The target is the microcin J25-processing protein McjB C-terminal domain-containing protein from Actinomycetes.

Target sequence: MPYQVSSPNFTQRVTVSAITAGARLLSKAPPRALRRVLETVRTGAKPASYHETRAARDVILTVSAYARGGSACLPRAIATALLCRVRGVWPEWCVGVLSAPPFTAHAWVEAEQCVVDEPMTSADFTKLMSVSSAPSVALTAA

Starting binder: MPFPAMVREATQIALREGLSKDELKELIVELKKESNPRPDVDSDIYKFMTDFIADKIMDYIKNGEKSESIDEFLDRLVNGNQ

Here is the predicted structure of the unmutated complex.
Amino acid sequence: MPYQVSSPNFTQRVTVSAITAGARLLSKAPPRALRRVLETVRTGAKPASYHETRAARDVILTVSAYARGGSACLPRAIATALLCRVRGVWPEWCVGVLSAPPFTAHAWVEAEQCVVDEPMTSADFTKLMSVSSAPSVALTAA
Amino acid sequence: MPFPAMVREATQIALREGLSKDELKELIVELKKESNPRPDVDSDIYKFMTDFIADKIMDYIKNGEKSESIDEFLDRLVNGNQ
Repeated sequence: MPYQVSSPNFTQRVTVSAITAGARLLSKAPPRALRRVLETVRTGAKPASYHETRAARDVILTVSAYARGGSACLPRAIATALLCRVRGVWPEWCVGVLSAPPFTAHAWVEAEQCVVDEPMTSADFTKLMSVSSAPSVALTAA
Repeated sequence: MPFPAMVREATQIALREGLSKDELKELIVELKKESNPRPDVDSDIYKFMTDFIADKIMDYIKNGEKSESIDEFLDRLVNGNQ
């Protein structure tokens, strides 16, 4: 399928293209390195709302044919989180498996404790690794 | 094969046969094929997940076996982000 139409302007296309390229490279990184990079990038961001996360994901899907691919969940989730960060927020970035067989690995984003724009709910996944917005070091006094 | 059962089997074989990480990754790929009859996903998420699972099993073998049962390891792996 070609892009979902959302009328992205030139600046959005450039930003998303750069973010998608970075996400594709990060998708090749070892898990420990990827976690470290994402935790570093997250630093200072506020928790993303469901709406903010869905909006970012929709932009990624609209601009990047690569991110729409059936096998592109990892770079798509990374790109979504990175676009959120550009906008000052961060979702919960997740990797795991479906709880039920057959073995199905997946990457996704959550916000407000809800899986964003996937046909499944959090109960359908076994979350194995995540990078969430909270707590950011030194930004919020509790 | 459920995910925790796959990890258990990979761990038991790795302990019994003294597998390297690379050998363990190959084993995980074979166990995945047994668990999923559509074997054709050579995607970044599956490579990432294989590496992640292999890292966790190797860490358990190196550091945890003497003080942690396989059941405790699996519970920590599955529920450790809870």

All structures and binding effects described here are computed predictions, not experimental measurements.

## D55Q and D59K

Following D55Q and D59K, how does the binder compare with the starting design? It is predicted to bind far worse. On binder helix 3, D59 forms a salt bridge with target R32, whereas K59 finds no stable partner. Q55 leans more closely on that arginine than D55 does, but the pose shifts. Replacing acidic residues beside a positive charge is the likely cost. The starting binder remains the working design.

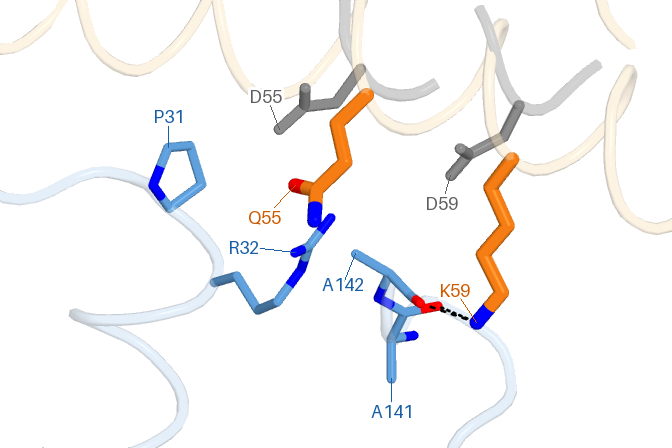
D55Q and D59K near target P31 and R32, with old side chains in gray, new ones in orange and target residues in blue. Throughout, dashed lines are the polar contacts of just the one model drawn; the text counts only contacts that most of the models share.

## I45V and V78I

Do I45V and V78I tend to improve or spoil binding? Neither, the prediction suggests. The shorter V45, on helix 3, keeps target C73, L74, A105 and H106 but loses V95. On helix 4, I78 meets target T126 just as valine does. Neither mutation is kept.

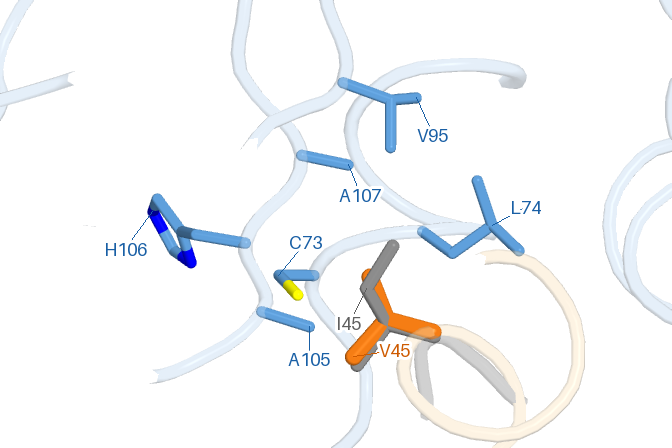
I45V among target C73, L74, V95, A105, H106 and A107.

## P39A and N81H

Would the P39A and N81H variant bind better or worse than the working design? Better, as modelled. In the binder's tail, N81 hydrogen-bonds to the backbone of target L128, while H81 instead rests against K127 and L128. Loop position 39 has no lasting target contact either way, though nearby binder S35 and N36 gain contacts with target F103. The histidine ring or a relaxed loop could be responsible. Both mutations enter the working design.

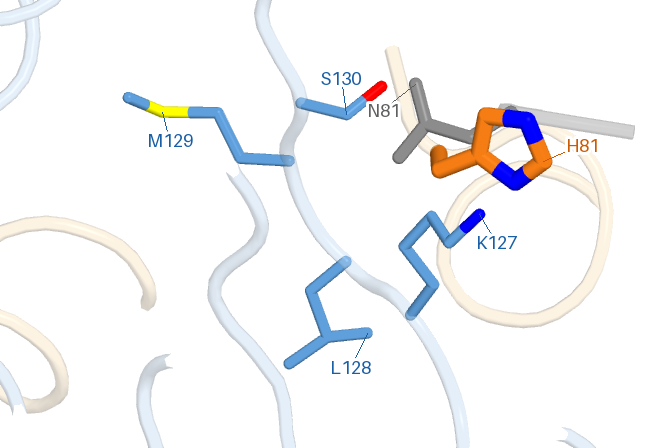
N81H beside target K127, L128, M129 and S130.

## Y46L and F48L

Do Y46L and F48L raise binding? They don't; they are predicted to lower it. On helix 3, Y46 lies along target F103, T104 and A105 and hydrogen-bonds to the A105 backbone, whereas L46 only grazes A105. F48 fills a hydrophobic patch of target P31, L34, L74, V95 and M129, and L48 falls short of M129. The smaller side chains probably leave these surfaces underfilled, and both aromatics stay.

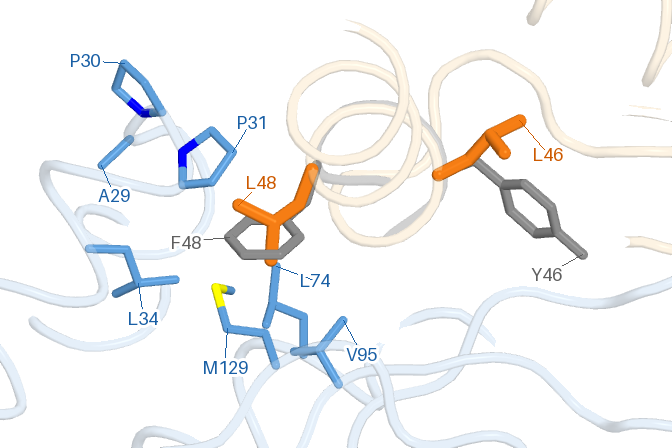
F48L and Y46L, with target P31, L34, L74, V95 and M129.

## I45L and D51E

After I45L and D51E, how does the binder compare with the working design? It is expected to bind comparably. L45 holds target L74, A105 and H106 but gives up C73 and A107, and E51 touches target P31 as aspartate does. These conservative swaps seem tolerated, but neither is adopted.

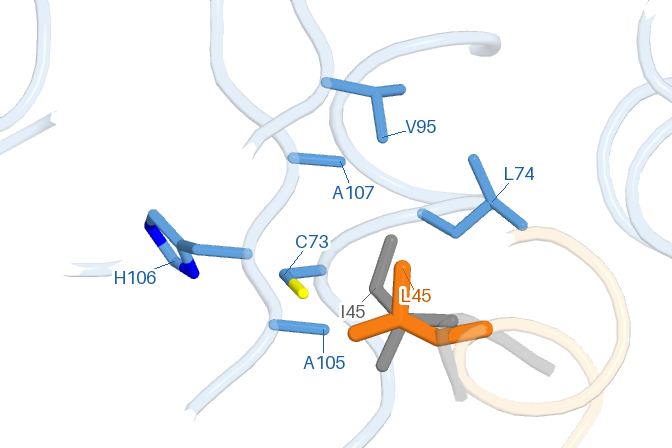
I45L near target C73, L74, A105, H106 and A107.

## F48N and D51Y

Are F48N and D51Y likely to improve or spoil binding? They are predicted to spoil it badly. The variant cannot be placed reliably on the target, so its contacts are unknown. A small, polar asparagine plausibly suits the hydrophobic patch poorly, although the bulky Y51 may contribute. Both are discarded.

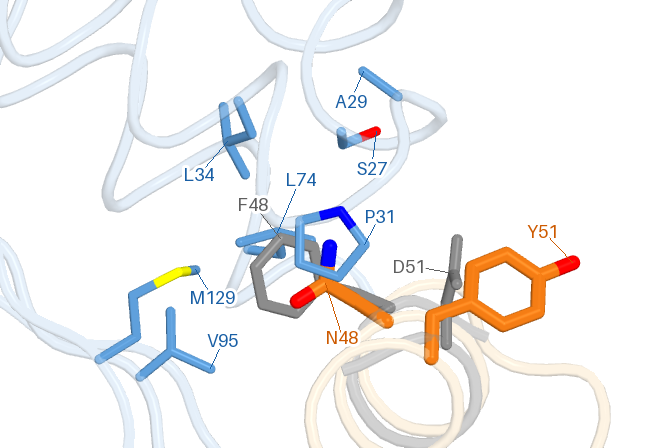
F48N and D51Y, with target P31, L34, L74, V95 and M129.

## K32Q and F52L

Would the K32Q and F52L variant bind better or worse? The prediction is better. Binder Q32, on helix 2, touches target F103 as lysine does, and L52, on helix 3, keeps phenylalanine's partners, target P31, L128 and M129. Binder I53 now reaches F103 too. The smaller leucine may let the helix settle closer, but its effect cannot be separated from that of K32Q. Both join the working design.

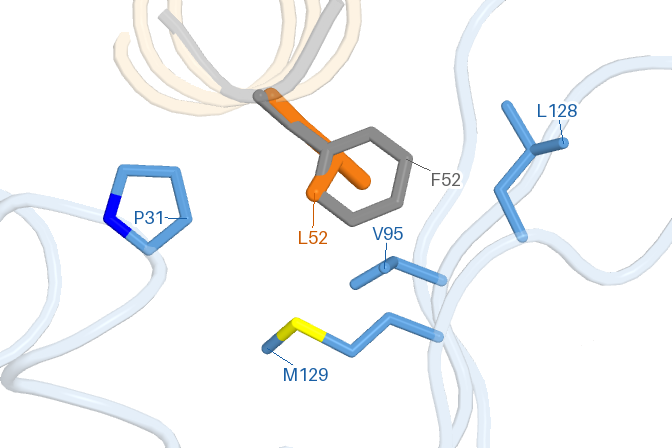
F52L among target P31, V95, L128 and M129.

## M49I and D51R

Do M49I and D51R raise binding? They don't; predicted binding is flat. On helix 3, I49 keeps target V95, G96 and A105, exchanging methionine's contacts with V97 and L128 for F103. R51 still touches target P31 and adds a hydrogen bond to the backbone of target K28. Small gains and losses may cancel, and the working design stands.

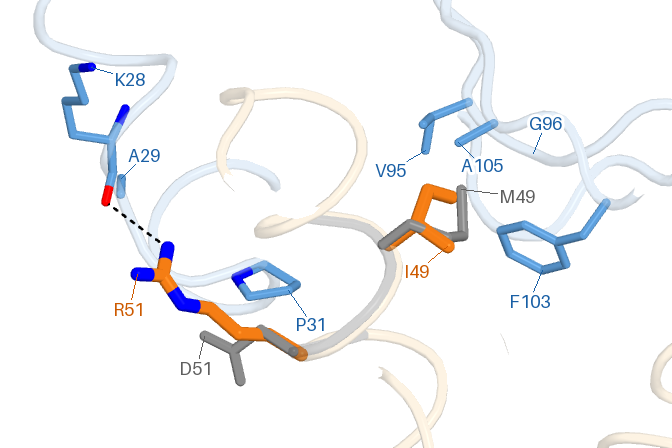
M49I and D51R near target K28, P31, V95, G96, F103 and A105.

## S35E and L52A

With S35E and L52A, how does the binder compare with the working design? It binds worse in the prediction. A52 retains target P31 but cannot reach L128 or M129, probably leaving a gap. On helix 2, E35 lies against target P102 and F103 without serine's hydrogen bond to the F103 backbone, and binder N36 and I53 lose F103 as well. Neither mutation is kept.

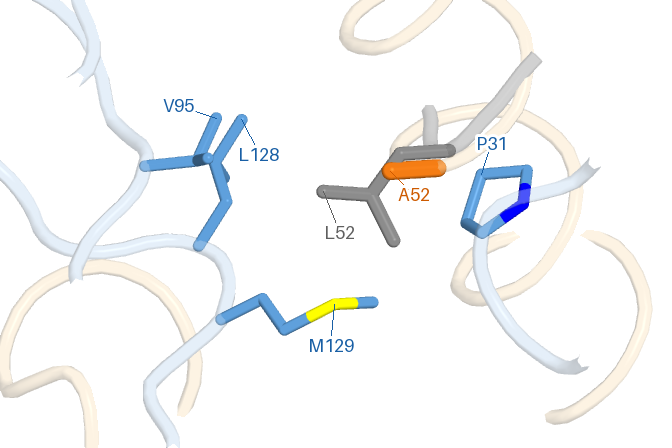
L52A with target P31, V95, L128 and M129.

## F48M and H81K

Do F48M and H81K tend to improve or spoil binding? They are expected to spoil it. M48 keeps target P31, L34 and L74 but misses V95 and M129, while K81 loses histidine's hold on target K127 and L128. Flexible chains may cover these surfaces less well than flat rings, and K81 could be repelled by K127. Both rings stay.

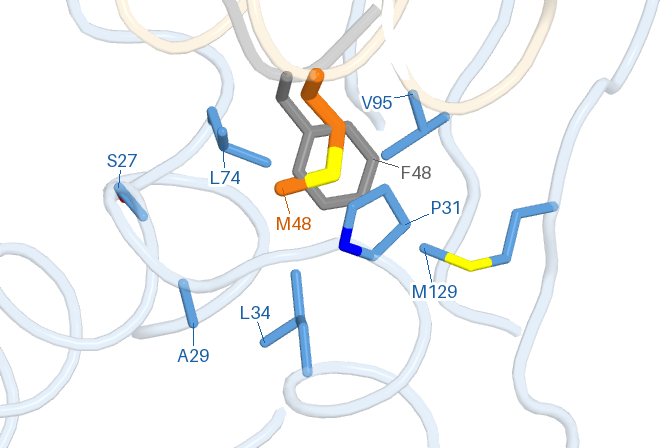
F48M near target P31, L34, L74, V95 and M129.

## F48Y and I53F

Would the F48Y and I53F variant bind better or worse than the working design? Worse, by prediction. Y48 keeps most of the hydrophobic patch but loses target M129, perhaps because its hydroxyl is awkward to bury. F53 retains target F103 and adds L128, yet this extra packing does not rescue the variant, which is set aside.

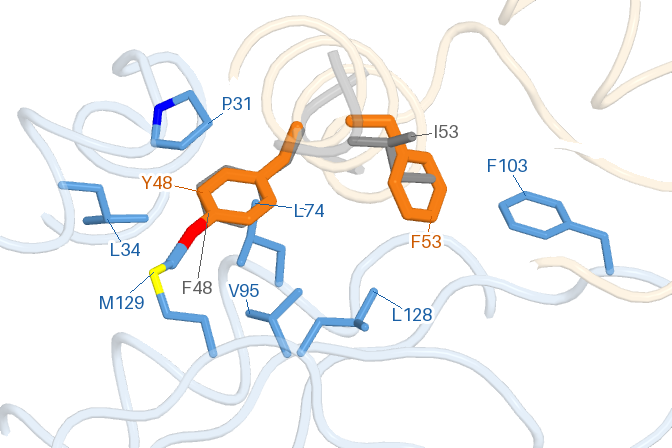
F48Y and I53F with target P31, L34, L74, V95, F103, L128 and M129.

## D44N and L77A

Do D44N and L77A raise binding? No, modelled binding falls. On helix 3, D44 forms a salt bridge with target K28, whereas neutral N44 only hydrogen-bonds to target S27. On helix 4, A77 scarcely reaches target L128, which leucine sits against. Either the lost charge pair or the lost packing could explain the drop, and neither mutation is kept.

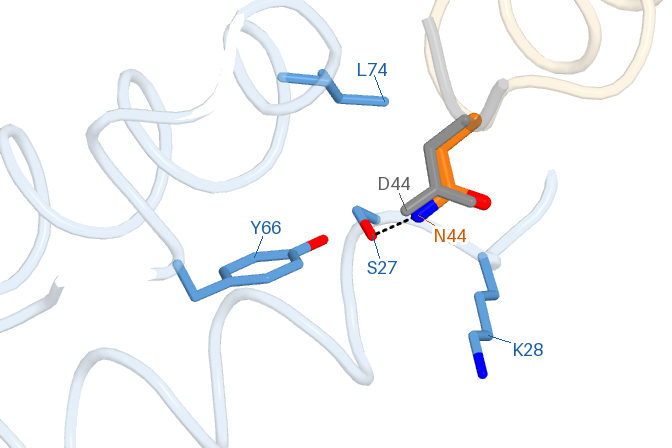
D44N beside target S27, K28, Y66 and L74.

## N36L and K56V

Following N36L and K56V, how does the binder compare with the working design? It is predicted to bind worse. In the binder's loop, L36 still touches target P102 and F103 but lacks asparagine's hydrogen bond to the F103 backbone. On helix 3, V56 trades lysine's hydrogen bond to the target L128 backbone for contact with target A142. Nonpolar side chains cannot supply these bonds, which likely matters. N36 and K56 stay.

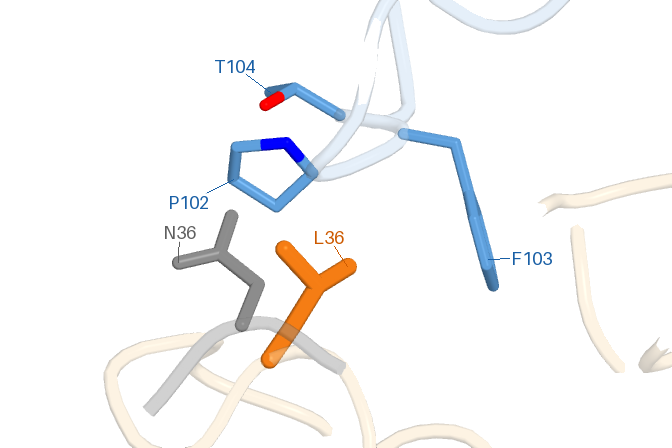
N36L next to target P102, F103 and T104.

## F48I and L52F

Are F48I and L52F likely to improve or spoil binding? The prediction has them spoiling it severely. I48 touches only target P31 and L74, abandoning L34, V95 and M129. F52 has the same partners as leucine, but binder I53 loses target F103. Poor filling by the branched isoleucine is a likely cause, possibly compounded by undoing F52L. The working design is unchanged.

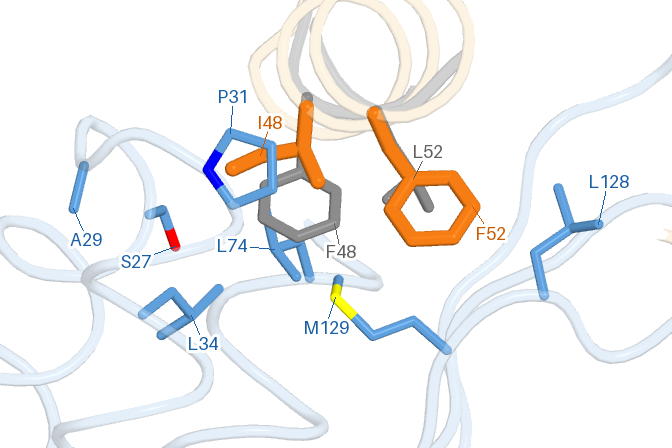
F48I and L52F among target P31, L34, L74, L128 and M129.

## D44E and L77F

Would the D44E and L77F variant bind better or worse? Worse, as computed. E44 preserves the salt bridge with target K28 and swaps packing on S27 and K28 for a hydrogen bond to target Y66. F77 still meets target L128. These contacts do not clearly explain the drop, although binder S35 loses its hydrogen bond to target F103, and N36 and Y46 their packing there. Neither mutation is adopted.

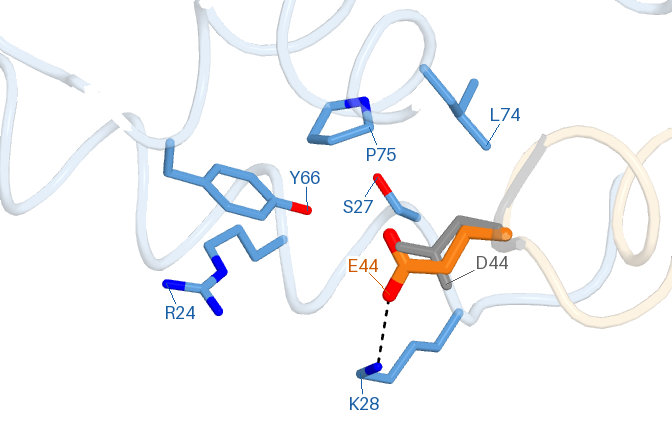
D44E near target S27, K28, Y66 and L74.

## D51G and L77Q

Do D51G and L77Q raise binding? They don't; they are predicted to lower it. G51 only brushes target P31, and polar Q77 loses leucine's contact with target L128. Glycine may also loosen helix 3. Both are left out.

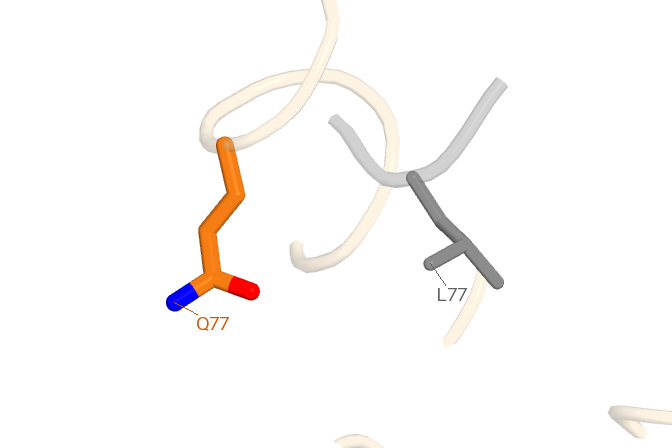
L77Q, with the old binder overlaid on the new pose and no target residue near enough to draw.

## What this target favors

The best design carries K32Q, P39A, F52L and N81H. It is predicted to bind far better than the start, with a confidently modelled interface.

Final binder: MPFPAMVREATQIALREGLSKDELKELIVELQKESNPRADVDSDIYKFMTDLIADKIMDYIKNGEKSESIDEFLDRLVNGHQ

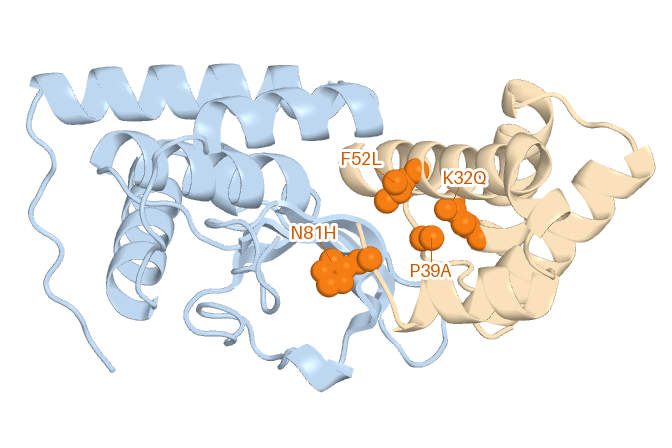
The final complex, with the target pale blue, the binder pale orange and side chains changed from the start as orange spheres.

Because the mutations come in pairs, preferences at single positions are inferences. The predictions favor a hydrophobic face on binder helix 3, centered on F48 against target P31, L34, L74, V95 and M129. Every variant replacing that phenylalanine fares worse. Beside it, they favor aromatic Y46 along target F103 to A105 and a medium-sized L52. Position 45 tolerates valine or leucine, 49 isoleucine, and 51 glutamate or arginine.

Around this core, the predictions favor acidic D44 facing target K28, and D55 and D59 facing target R32. Binder S35 and N36 supply hydrogen bonds to the target F103 backbone, and K56 to that of target L128, while binder L77 and H81 cover L128. They argue against shrinking the core side chains, putting polar groups on the hydrophobic patch, removing these hydrogen-bond donors, or placing a positive charge opposite target R32.